The target is Hcp, the type VI secretion system tube protein from Gammaproteobacteria.

Target sequence: MSIFMNYEGIKGESSDQGHQDWIDIDSWQFGVERKMTSNSSTQGDRESSNAEISALRVTKKMDSATNKLFLESCCGKGKKVILHLTKTGSGSGTDVYMQYTLENALISSYTVGGIANDTDRPTEIIIISFTAIESRYTPYNDDGAAASPDAVGFDTAKNIKNSL

Starting binder: SDRRLQRRARREARRFVRRARREPLTDDAQAQRLFGYLTFLAQFDPRFVQEIVGEFQQLQRQRFERLREERRQQ

Folding the sequences together gives this model.
Amino acid sequence: MSIFMNYEGIKGESSDQGHQDWIDIDSWQFGVERKMTSNSSTQGDRESSNAEISALRVTKKMDSATNKLFLESCCGKGKKVILHLTKTGSGSGTDVYMQYTLENALISSYTVGGIANDTDRPTEIIIISFTAIESRYTPYNDDGAAASPDAVGFDTAKNIKNSL
Amino acid sequence: SDRRLQRRARREARRFVRRARREPLTDDAQAQRLFGYLTFLAQFDPRFVQEIVGEFQQLQRQRFERLREERRQQ
């Protein structure tokens, strides 16, 4: 339901319990694919040589984080970025069911656009590249209690499994 | 005048790009001035603003590829 981003050193406008000053995110996207090596005359083998994880694409409304994220896109150094996918919890807060942690993250693209007659603030599109990622999924039981999380990490520079 | 201010803003934006090619900008005040120049210019010359932003994005992609290669060799 709600998506929050913690970009190291950059405060957003979230007042969600557990996500104070995180950045409110409207959408996120990344993918995993393997490059196919088709030039093997002796094997006929289509086994890919390496997995590739695309950069993280997020969208957000313009907010107090905008200027620092723009500056990060121009001259930033590798930083840690955490993305939380949440659902309404059974208590007073939100339940985080997915956490993505990005290591050495750099903003490689920053785009801003708006729609004239709209009362909403402009939409920003941010592409974040990284050298390692961990995903942590937490299932929730029917009564709302968290079950044991499952986490997997990947070092995209070395193309190996990794624990962040 | 607006024309004089535009000429100065373009000159300063290009100076920021040249500096950034040698070393990343780490001074928030300098980066805020760049943002100010670009937001001012966007109403007069959006193509120039896109060019400048594109040059920074290219530098950031180059930095990322160097970082990725360094990490791969570790």
């Amino acid at each position: 339901m709600s998506i929050f981003m913690n970009y190291e050193g950059i405060k957003g406008e979230s007042s969600d319990q557990g996500h104070q000053d995180w950045i409110d995110i409207d959408s996120w996207q990344f993918g995993v694919e393997r490059k196919m090596t088709s030039n093997s005359s002796t094997q006929g083998d289509r086994e890919s040589s390496n997995a590739e994880i695309s950069a993280l694409r997020v969208t957000k409304k313009m907010d107090s984080a905008t200027n620092k994220l723009f500056l990060e896109s121009c001259c930033g150094k590798g930083k840690k970025v955490i993305l939380h996918l949440t659902k309404t919890g059974s208590g007073s807060g939100t339940d985080v069911y997915m956490q993505y942690t990005l290591e050495n993250a750099l903003i490689s693209s920053y785009t801003v656009g708006g729609i004239a007659n709209d009362t909403d603030r402009p939409t920003e599109i941010i592409i974040i590249s990284f050298t390692a990622i961990e995903s942590r999924y937490t299932p929730y039981n029917d009564d709302g209690a968290a079950a044991s999380p499952d986490a997997v990490g990947f070092d995209t520079a070395k193309n190996i499994k990794n624990s962040l | 005048s607006d024309r004089r201010l535009q000429r100065r803003a373009r000159r300063e934006a290009r100076r920021f790009v040249r500096r950034a090619r040698r070393e990343p900008l780490t001074d928030d005040a300098q980066a805020q001035r760049l943002f100010g120049y670009l937001t001012f210019l966007a109403q007069f010359d959006p193509r120039f603003v896109q060019e400048i932003v594109g040059e920074f994005q290219q530098l950031q992609r180059q930095r990322f590829e160097r970082l990725r290669e360094e990490r791969r060799q570790q």

Every structure and binding outcome here is predicted, and none comes from a measurement.

Trial 1 changes the binder's phenylalanine 64 to methionine, replacing a ring that rests on target Leu106, Ser129, Phe130 and Thr131. The result is a predicted gain over the start, and it becomes the baseline, the best design so far. Met64 keeps these contacts except Thr131, while binder Gln60 settles against target Ile107 and Ser108. A flexible side chain may let the helix sit more comfortably on these strands.

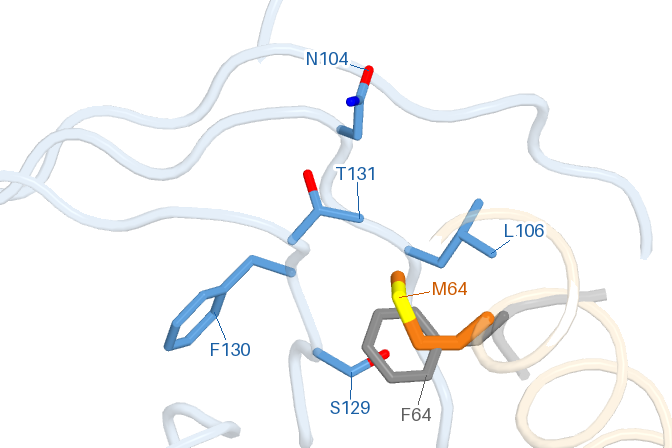
Phenylalanine 64 to methionine near Leu106, Ser129 and Phe130, with the old side chain gray, the new one orange and target residues blue. In every panel, a dashed line is a polar contact in that particular model; the text counts only contacts that most of the models share.

Trial 2 combines alanine 42 to leucine, arginine 61 to glutamine and arginine 72 to valine. Ala42 has no regular partner, Arg61 grazes target Ser108, and Arg72 hydrogen bonds to the backbone of target Ala157. The variant scores far below the baseline and cannot be placed reliably. Valine's side chain cannot make that bond, which may contribute.

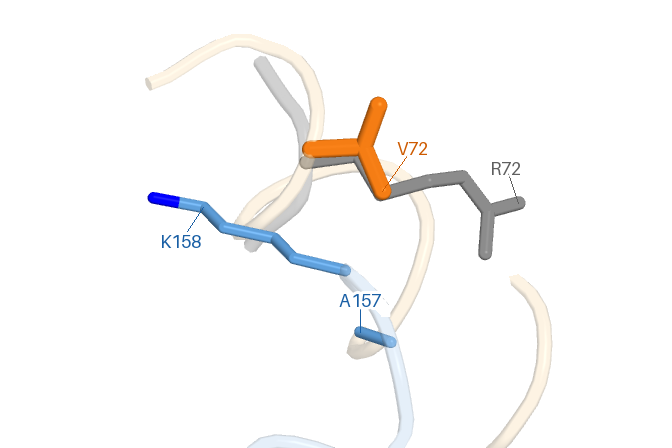
Arginine 72 to valine near target Ala157 and Lys158.

Trial 3 mutates phenylalanine 56 to arginine, where the ring lies against target Cys74. This is expected to reduce affinity. The binding mode becomes uncertain, perhaps because this version of the binder relies on nonpolar cover for the cysteine.

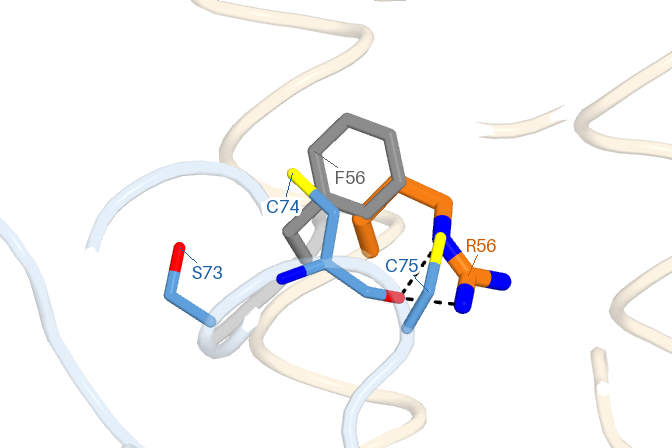
Phenylalanine 56 to arginine near target Ser73, Cys74 and Cys75.

Trial 4 brings leucine 25 to phenylalanine, alanine 31 to aspartate and arginine 68 to glutamate. On the target, Leu25 brushes Cys75, Ala31 meets Leu71, and Arg68 touches Ala157 and bonds to the Phe130 backbone. A large predicted loss follows, with no dependable docking. Putting a charge against leucine and removing a hydrogen bond donor are both plausible causes.

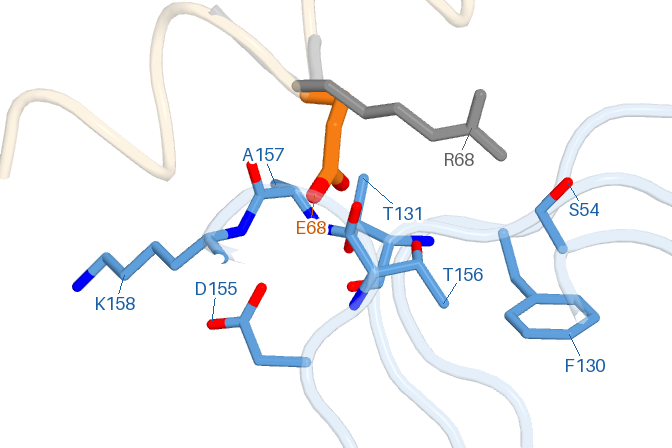
Arginine 68 to glutamate, overlaid on the earlier pose, near target Phe130 and Ala157.

Trial 5 makes phenylalanine 35 to isoleucine, methionine 64 to leucine and glutamine 74 to methionine. Phe35 sits on target Asn67 and Phe70, Met64 covers target Leu106, Ser129 and Phe130, and Gln74 just reaches target Lys158. It scores below the baseline. No clear pose emerges, though the branched replacements may fit their surfaces less well.

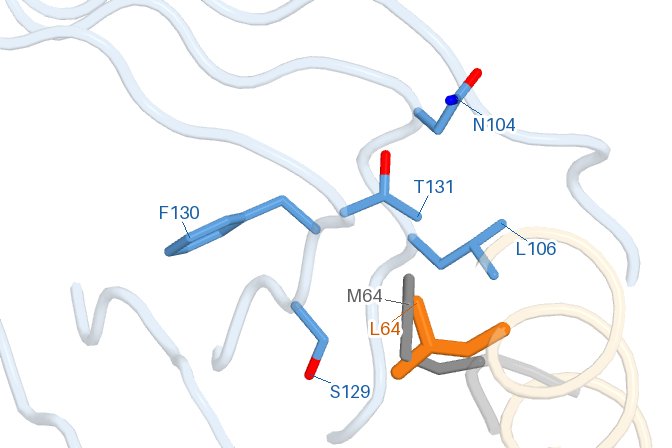
Methionine 64 to leucine near target Leu106, Ser129 and Phe130.

Trial 6 pairs aspartate 28 to leucine with leucine 67 to tyrosine. Asp28 skims target Leu71, and Leu67 leans on target Leu106. The pair gives a predicted loss. Both contacts survive and Tyr67 adds a hydrogen bond to the backbone of target Gly78, so the contacts do not explain the drop.

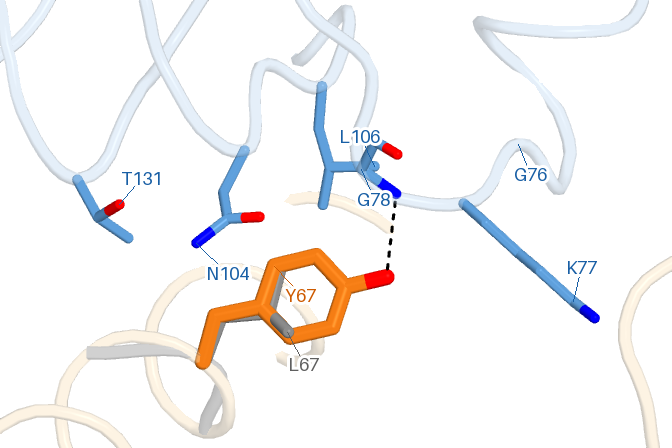
Leucine 67 to tyrosine near target Gly78 and Leu106.

Trial 7 alters a binder loop with leucine 25 to isoleucine and threonine 26 to proline, at positions that lightly touch target Cys75 and Lys77, respectively. This is expected to enhance affinity, and both mutations join the baseline. Ile25 now rests on Lys77 and Pro26 on Cys75. These restricted residues may steady the loop in a closer fit.

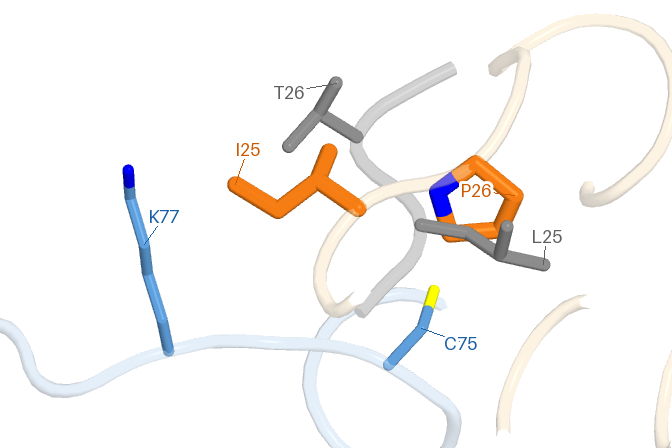
Leucine 25 to isoleucine and threonine 26 to proline near target Cys75 and Lys77, with the old binder overlaid on the new pose.

Trial 8 tries leucine 67 to arginine, arginine 68 to proline and arginine 72 to lysine. Leu67 contacts target Leu106, while the arginines bond to the target backbone at Phe130 and Ala157. The predicted loss is large, and the binder's placement is unresolved. Proline disrupts helices, making it a likely but unproven culprit.

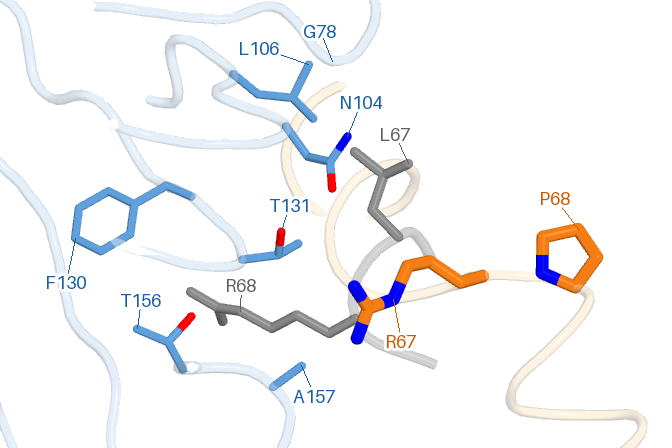
Arginine 68 to proline and leucine 67 to arginine, overlaid on the earlier pose, near target Leu106, Phe130 and Ala157.

Trial 9 couples proline 24 to glycine with phenylalanine 56 to methionine. Pro24 skirts target Cys75, Gly76 and Lys77, and Phe56 covers target Cys74. Together they score below the baseline. Met56 still reaches Cys74, but Gly24 loses touch and binder Gln60 lets go of target Ile107. A looser loop could be partly responsible.

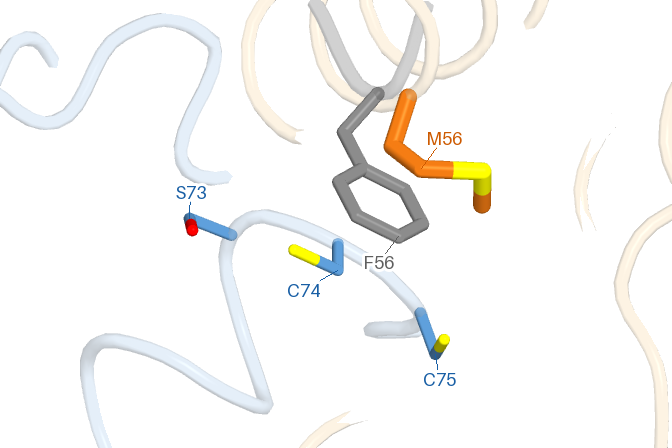
Phenylalanine 56 to methionine near target Ser73, Cys74 and Cys75.

Trial 10 introduces phenylalanine 35 to tyrosine and phenylalanine 56 to valine. The first ring contacts target Asn67 and Phe70, the second target Cys74. Affinity is expected to fall sharply, and no convincing complex forms in the prediction. The added hydroxyl may be hard to accommodate, or valine may be too short.

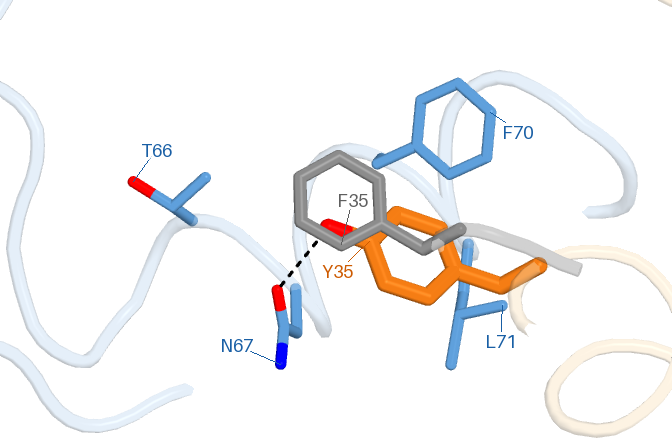
Phenylalanine 35 to tyrosine near target Asn67 and Phe70.

Trial 11 makes aspartate 28 to glutamate, phenylalanine 35 to leucine and glutamine 57 to aspartate. On the target, Asp28 grazes Leu71, Phe35 meets Asn67 and Phe70, and Gln57 hydrogen bonds to Ser109. The trio yields a large predicted gain and is carried forward. Glu28 reaches target Asn67 and Lys68, Leu35 keeps Phe70, and Asp57 only brushes Ser108 and Ser109. Binder Gln32 also gains a hydrogen bond to Asn67, and binder Glu23 a salt bridge to target Lys77. A smaller residue 35 might let the helices settle together, but no mutation is isolated.

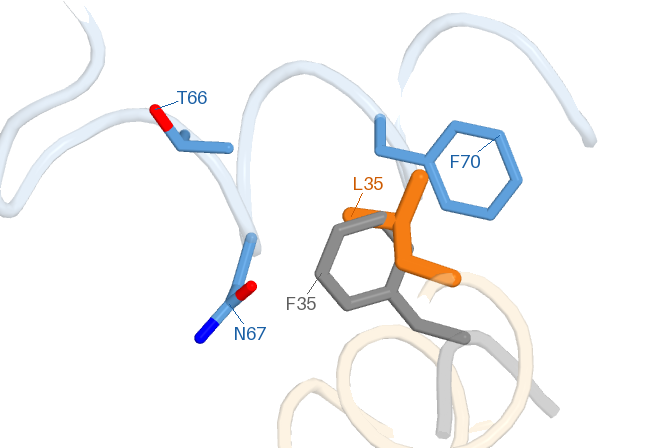
Phenylalanine 35 to leucine near target Thr66, Asn67 and Phe70.

Trial 12 tests glutamine 60 to serine, glutamate 69 to glutamine and arginine 72 to asparagine. Gln60 bonds to the target backbone at Glu72 and Ile107, Glu69 has no lasting contact, and Arg72 holds target Ala157. The design scores far below the baseline, without a trustworthy pose. The shorter residues at 60 and 72 probably cannot reach their backbone partners.

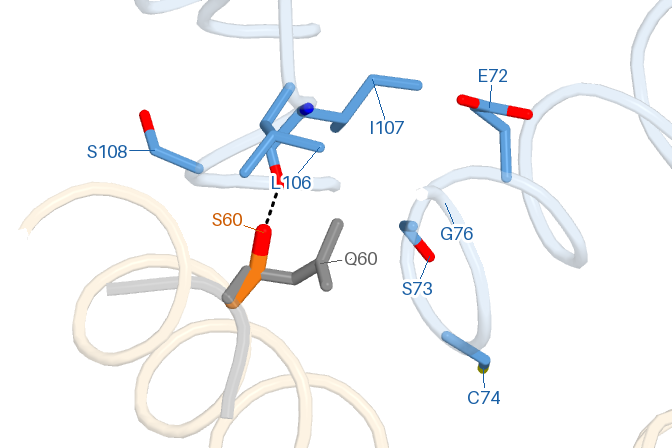
Glutamine 60 to serine near target Glu72, Ser73 and Ile107.

Trial 13 applies phenylalanine 56 to arginine to the current baseline, where the ring still lies on target Cys74. Predicted affinity is essentially unchanged, and the mutation is not kept. Arg56 retains Cys74 and hydrogen bonds to target Ser73 and the Tyr110 backbone, but losses elsewhere, including binder Glu23's salt bridge, may offset that. The contrast with trial 3 suggests that the surrounding residues matter.

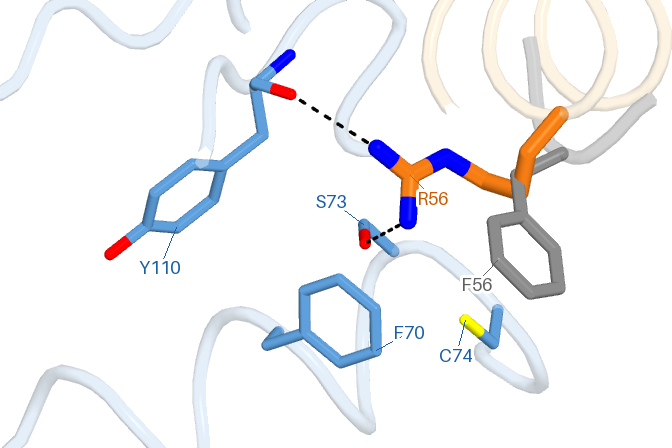
Phenylalanine 56 to arginine near target Ser73, Cys74 and Tyr110.

Trial 14 combines isoleucine 25 to leucine with leucine 59 to aspartate. Ile25 rests on target Cys75, and Leu59 lightly touches target Cys74. A steep predicted loss results, with the docking left in doubt. Aspartate is a poor helix former and may be costly beside the cysteines, though reverting position 25 could also matter.

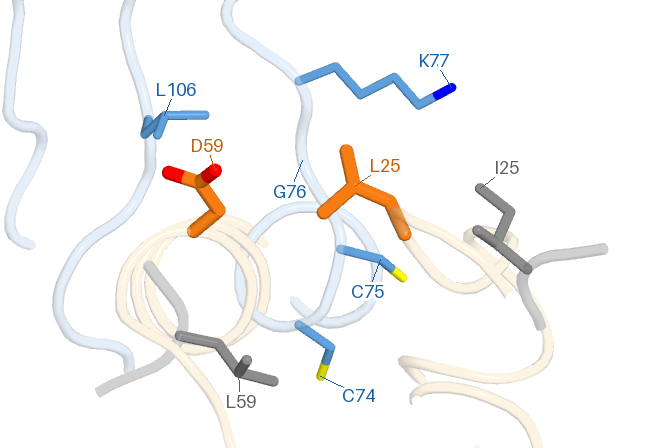
Isoleucine 25 to leucine and leucine 59 to aspartate, overlaid on the earlier pose, near target Cys74 and Cys75.

Trial 15 changes only glutamine 32 to arginine, at a residue that hydrogen bonds to target Asn67. It is expected to reduce affinity greatly. Arg32 moves to target Leu71, binder Phe16 and Ala20 leave target Cys74, and Glu23 loses its salt bridge. In this setting the new contacts apparently cannot compensate.

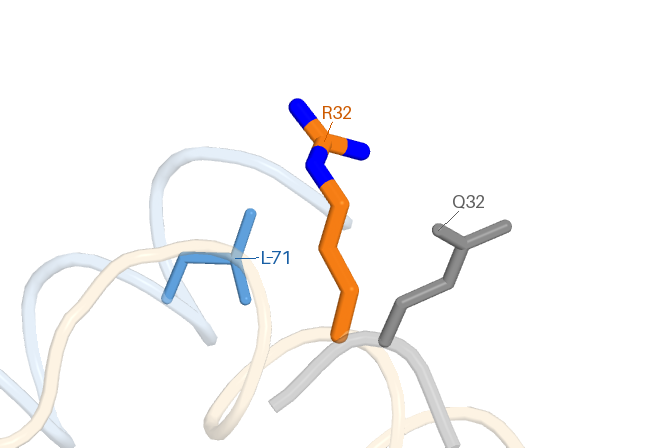
Glutamine 32 to arginine near target Leu71, with the old binder overlaid on the new pose.

Trial 16 joins aspartate 27 to glutamate, glutamine 32 to arginine and phenylalanine 56 to arginine. The old residues graze target Leu71, bond to target Asn67 and cover target Cys74, respectively. The combination scores above the baseline and replaces it. Glu27 makes no steady contact, Arg32 lies on Leu71, and Arg56 bonds to target Ser73 and the Tyr110 backbone. Each arginine alone also costs Glu23's salt bridge, so they may favor the same shifted pose and pay that price only once. A role for Glu27 cannot be excluded.

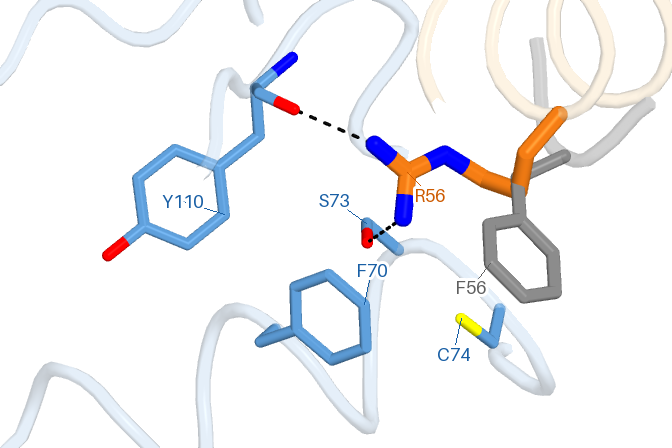
Phenylalanine 56 to arginine near target Phe70, Ser73, Cys74 and Tyr110.

Trial 17 makes leucine 35 to isoleucine and glutamine 60 to methionine. Leu35 touches target Asn67 and Phe70, while Gln60 bridges the target backbone at Ser73 and Ile107. The outcome is a large predicted loss. Ile35 trades Asn67 for Leu71, and Met60 contacts Ser73 and Leu106 but makes neither hydrogen bond. Leaving those backbone groups unpaired is a likely cost.

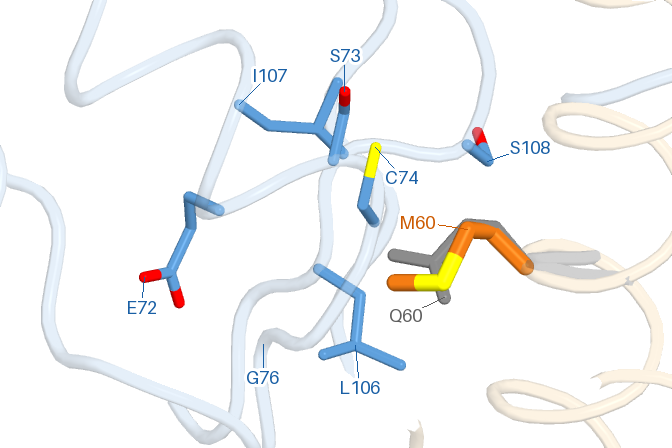
Glutamine 60 to methionine near target Ser73, Leu106 and Ile107.

Trial 18 tries phenylalanine 16 to tyrosine, leucine 38 to phenylalanine and glutamine 60 to histidine. On the target, Phe16 meets Cys74, Leu38 meets Phe70, and Gln60 bonds to Ser73 and Ile107. The variant scores far below the baseline and finds no reliable position. Bulkier residues may crowd the interface, and histidine may not reproduce glutamine's bonding geometry.

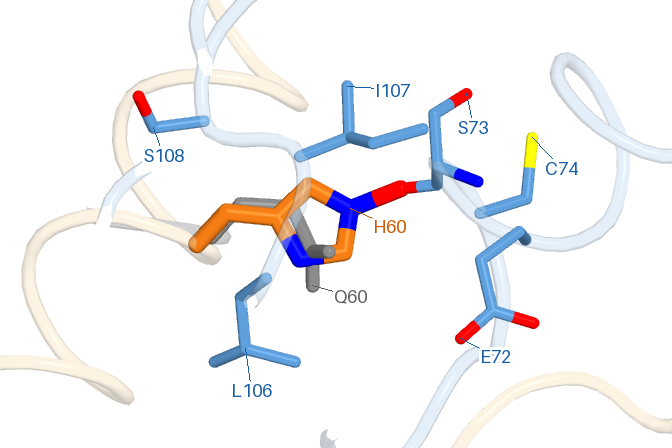
Glutamine 60 to histidine near target Ser73 and Ile107.

The best design comes from trial 16 and includes the mutations from trials 1, 7 and 11. It scores far above the start and has a confidently predicted interface.

Final binder: SDRRLQRRARREARRFVRRARREPIPEEAQARRLLGYLTFLAQFDPRFVQEIVGERDQLQRQRMERLREERRQQ

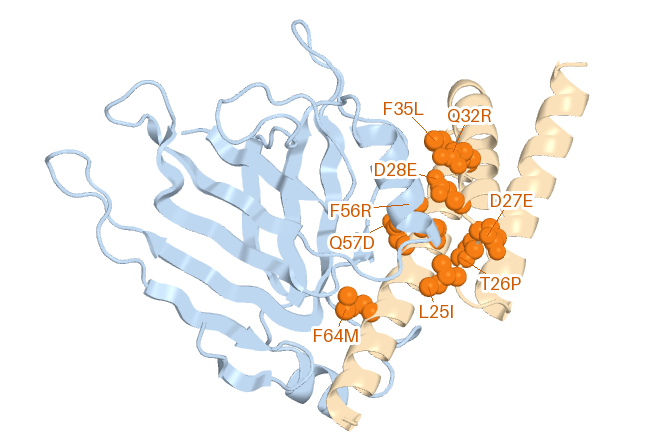
The whole final complex, with the target pale blue, the binder pale orange and side chains that differ from the start as orange spheres.

The predictions favor nonpolar cover for the target's Phe70, Leu71, Cys74 and Cys75, supplied by binder Phe16, Ile25, Ala31, Leu34, Leu35 and Leu38. On the strands around target Leu106, they favor flexible Met64 with Leu67 alongside.

Polar side chains need the reach to find the target's backbone. Binder Gln60 links Ser73 to Ile107, and every variant replacing it scores far lower, although always with other mutations present. Binder Arg68 and Arg72 bond to the backbone at Phe130 and Ala157, while Arg68 and Arg71 form salt bridges with target Glu33 and Asp155. Arginines at binder positions 32 and 56 are favored only together, in a design that also carries Glu27.

With the caution that most were tested in groups, the changes to avoid are shortening those backbone-binding side chains, placing aspartate at binder position 31 or 59, putting proline in the last helix, and using isoleucine or tyrosine at position 35.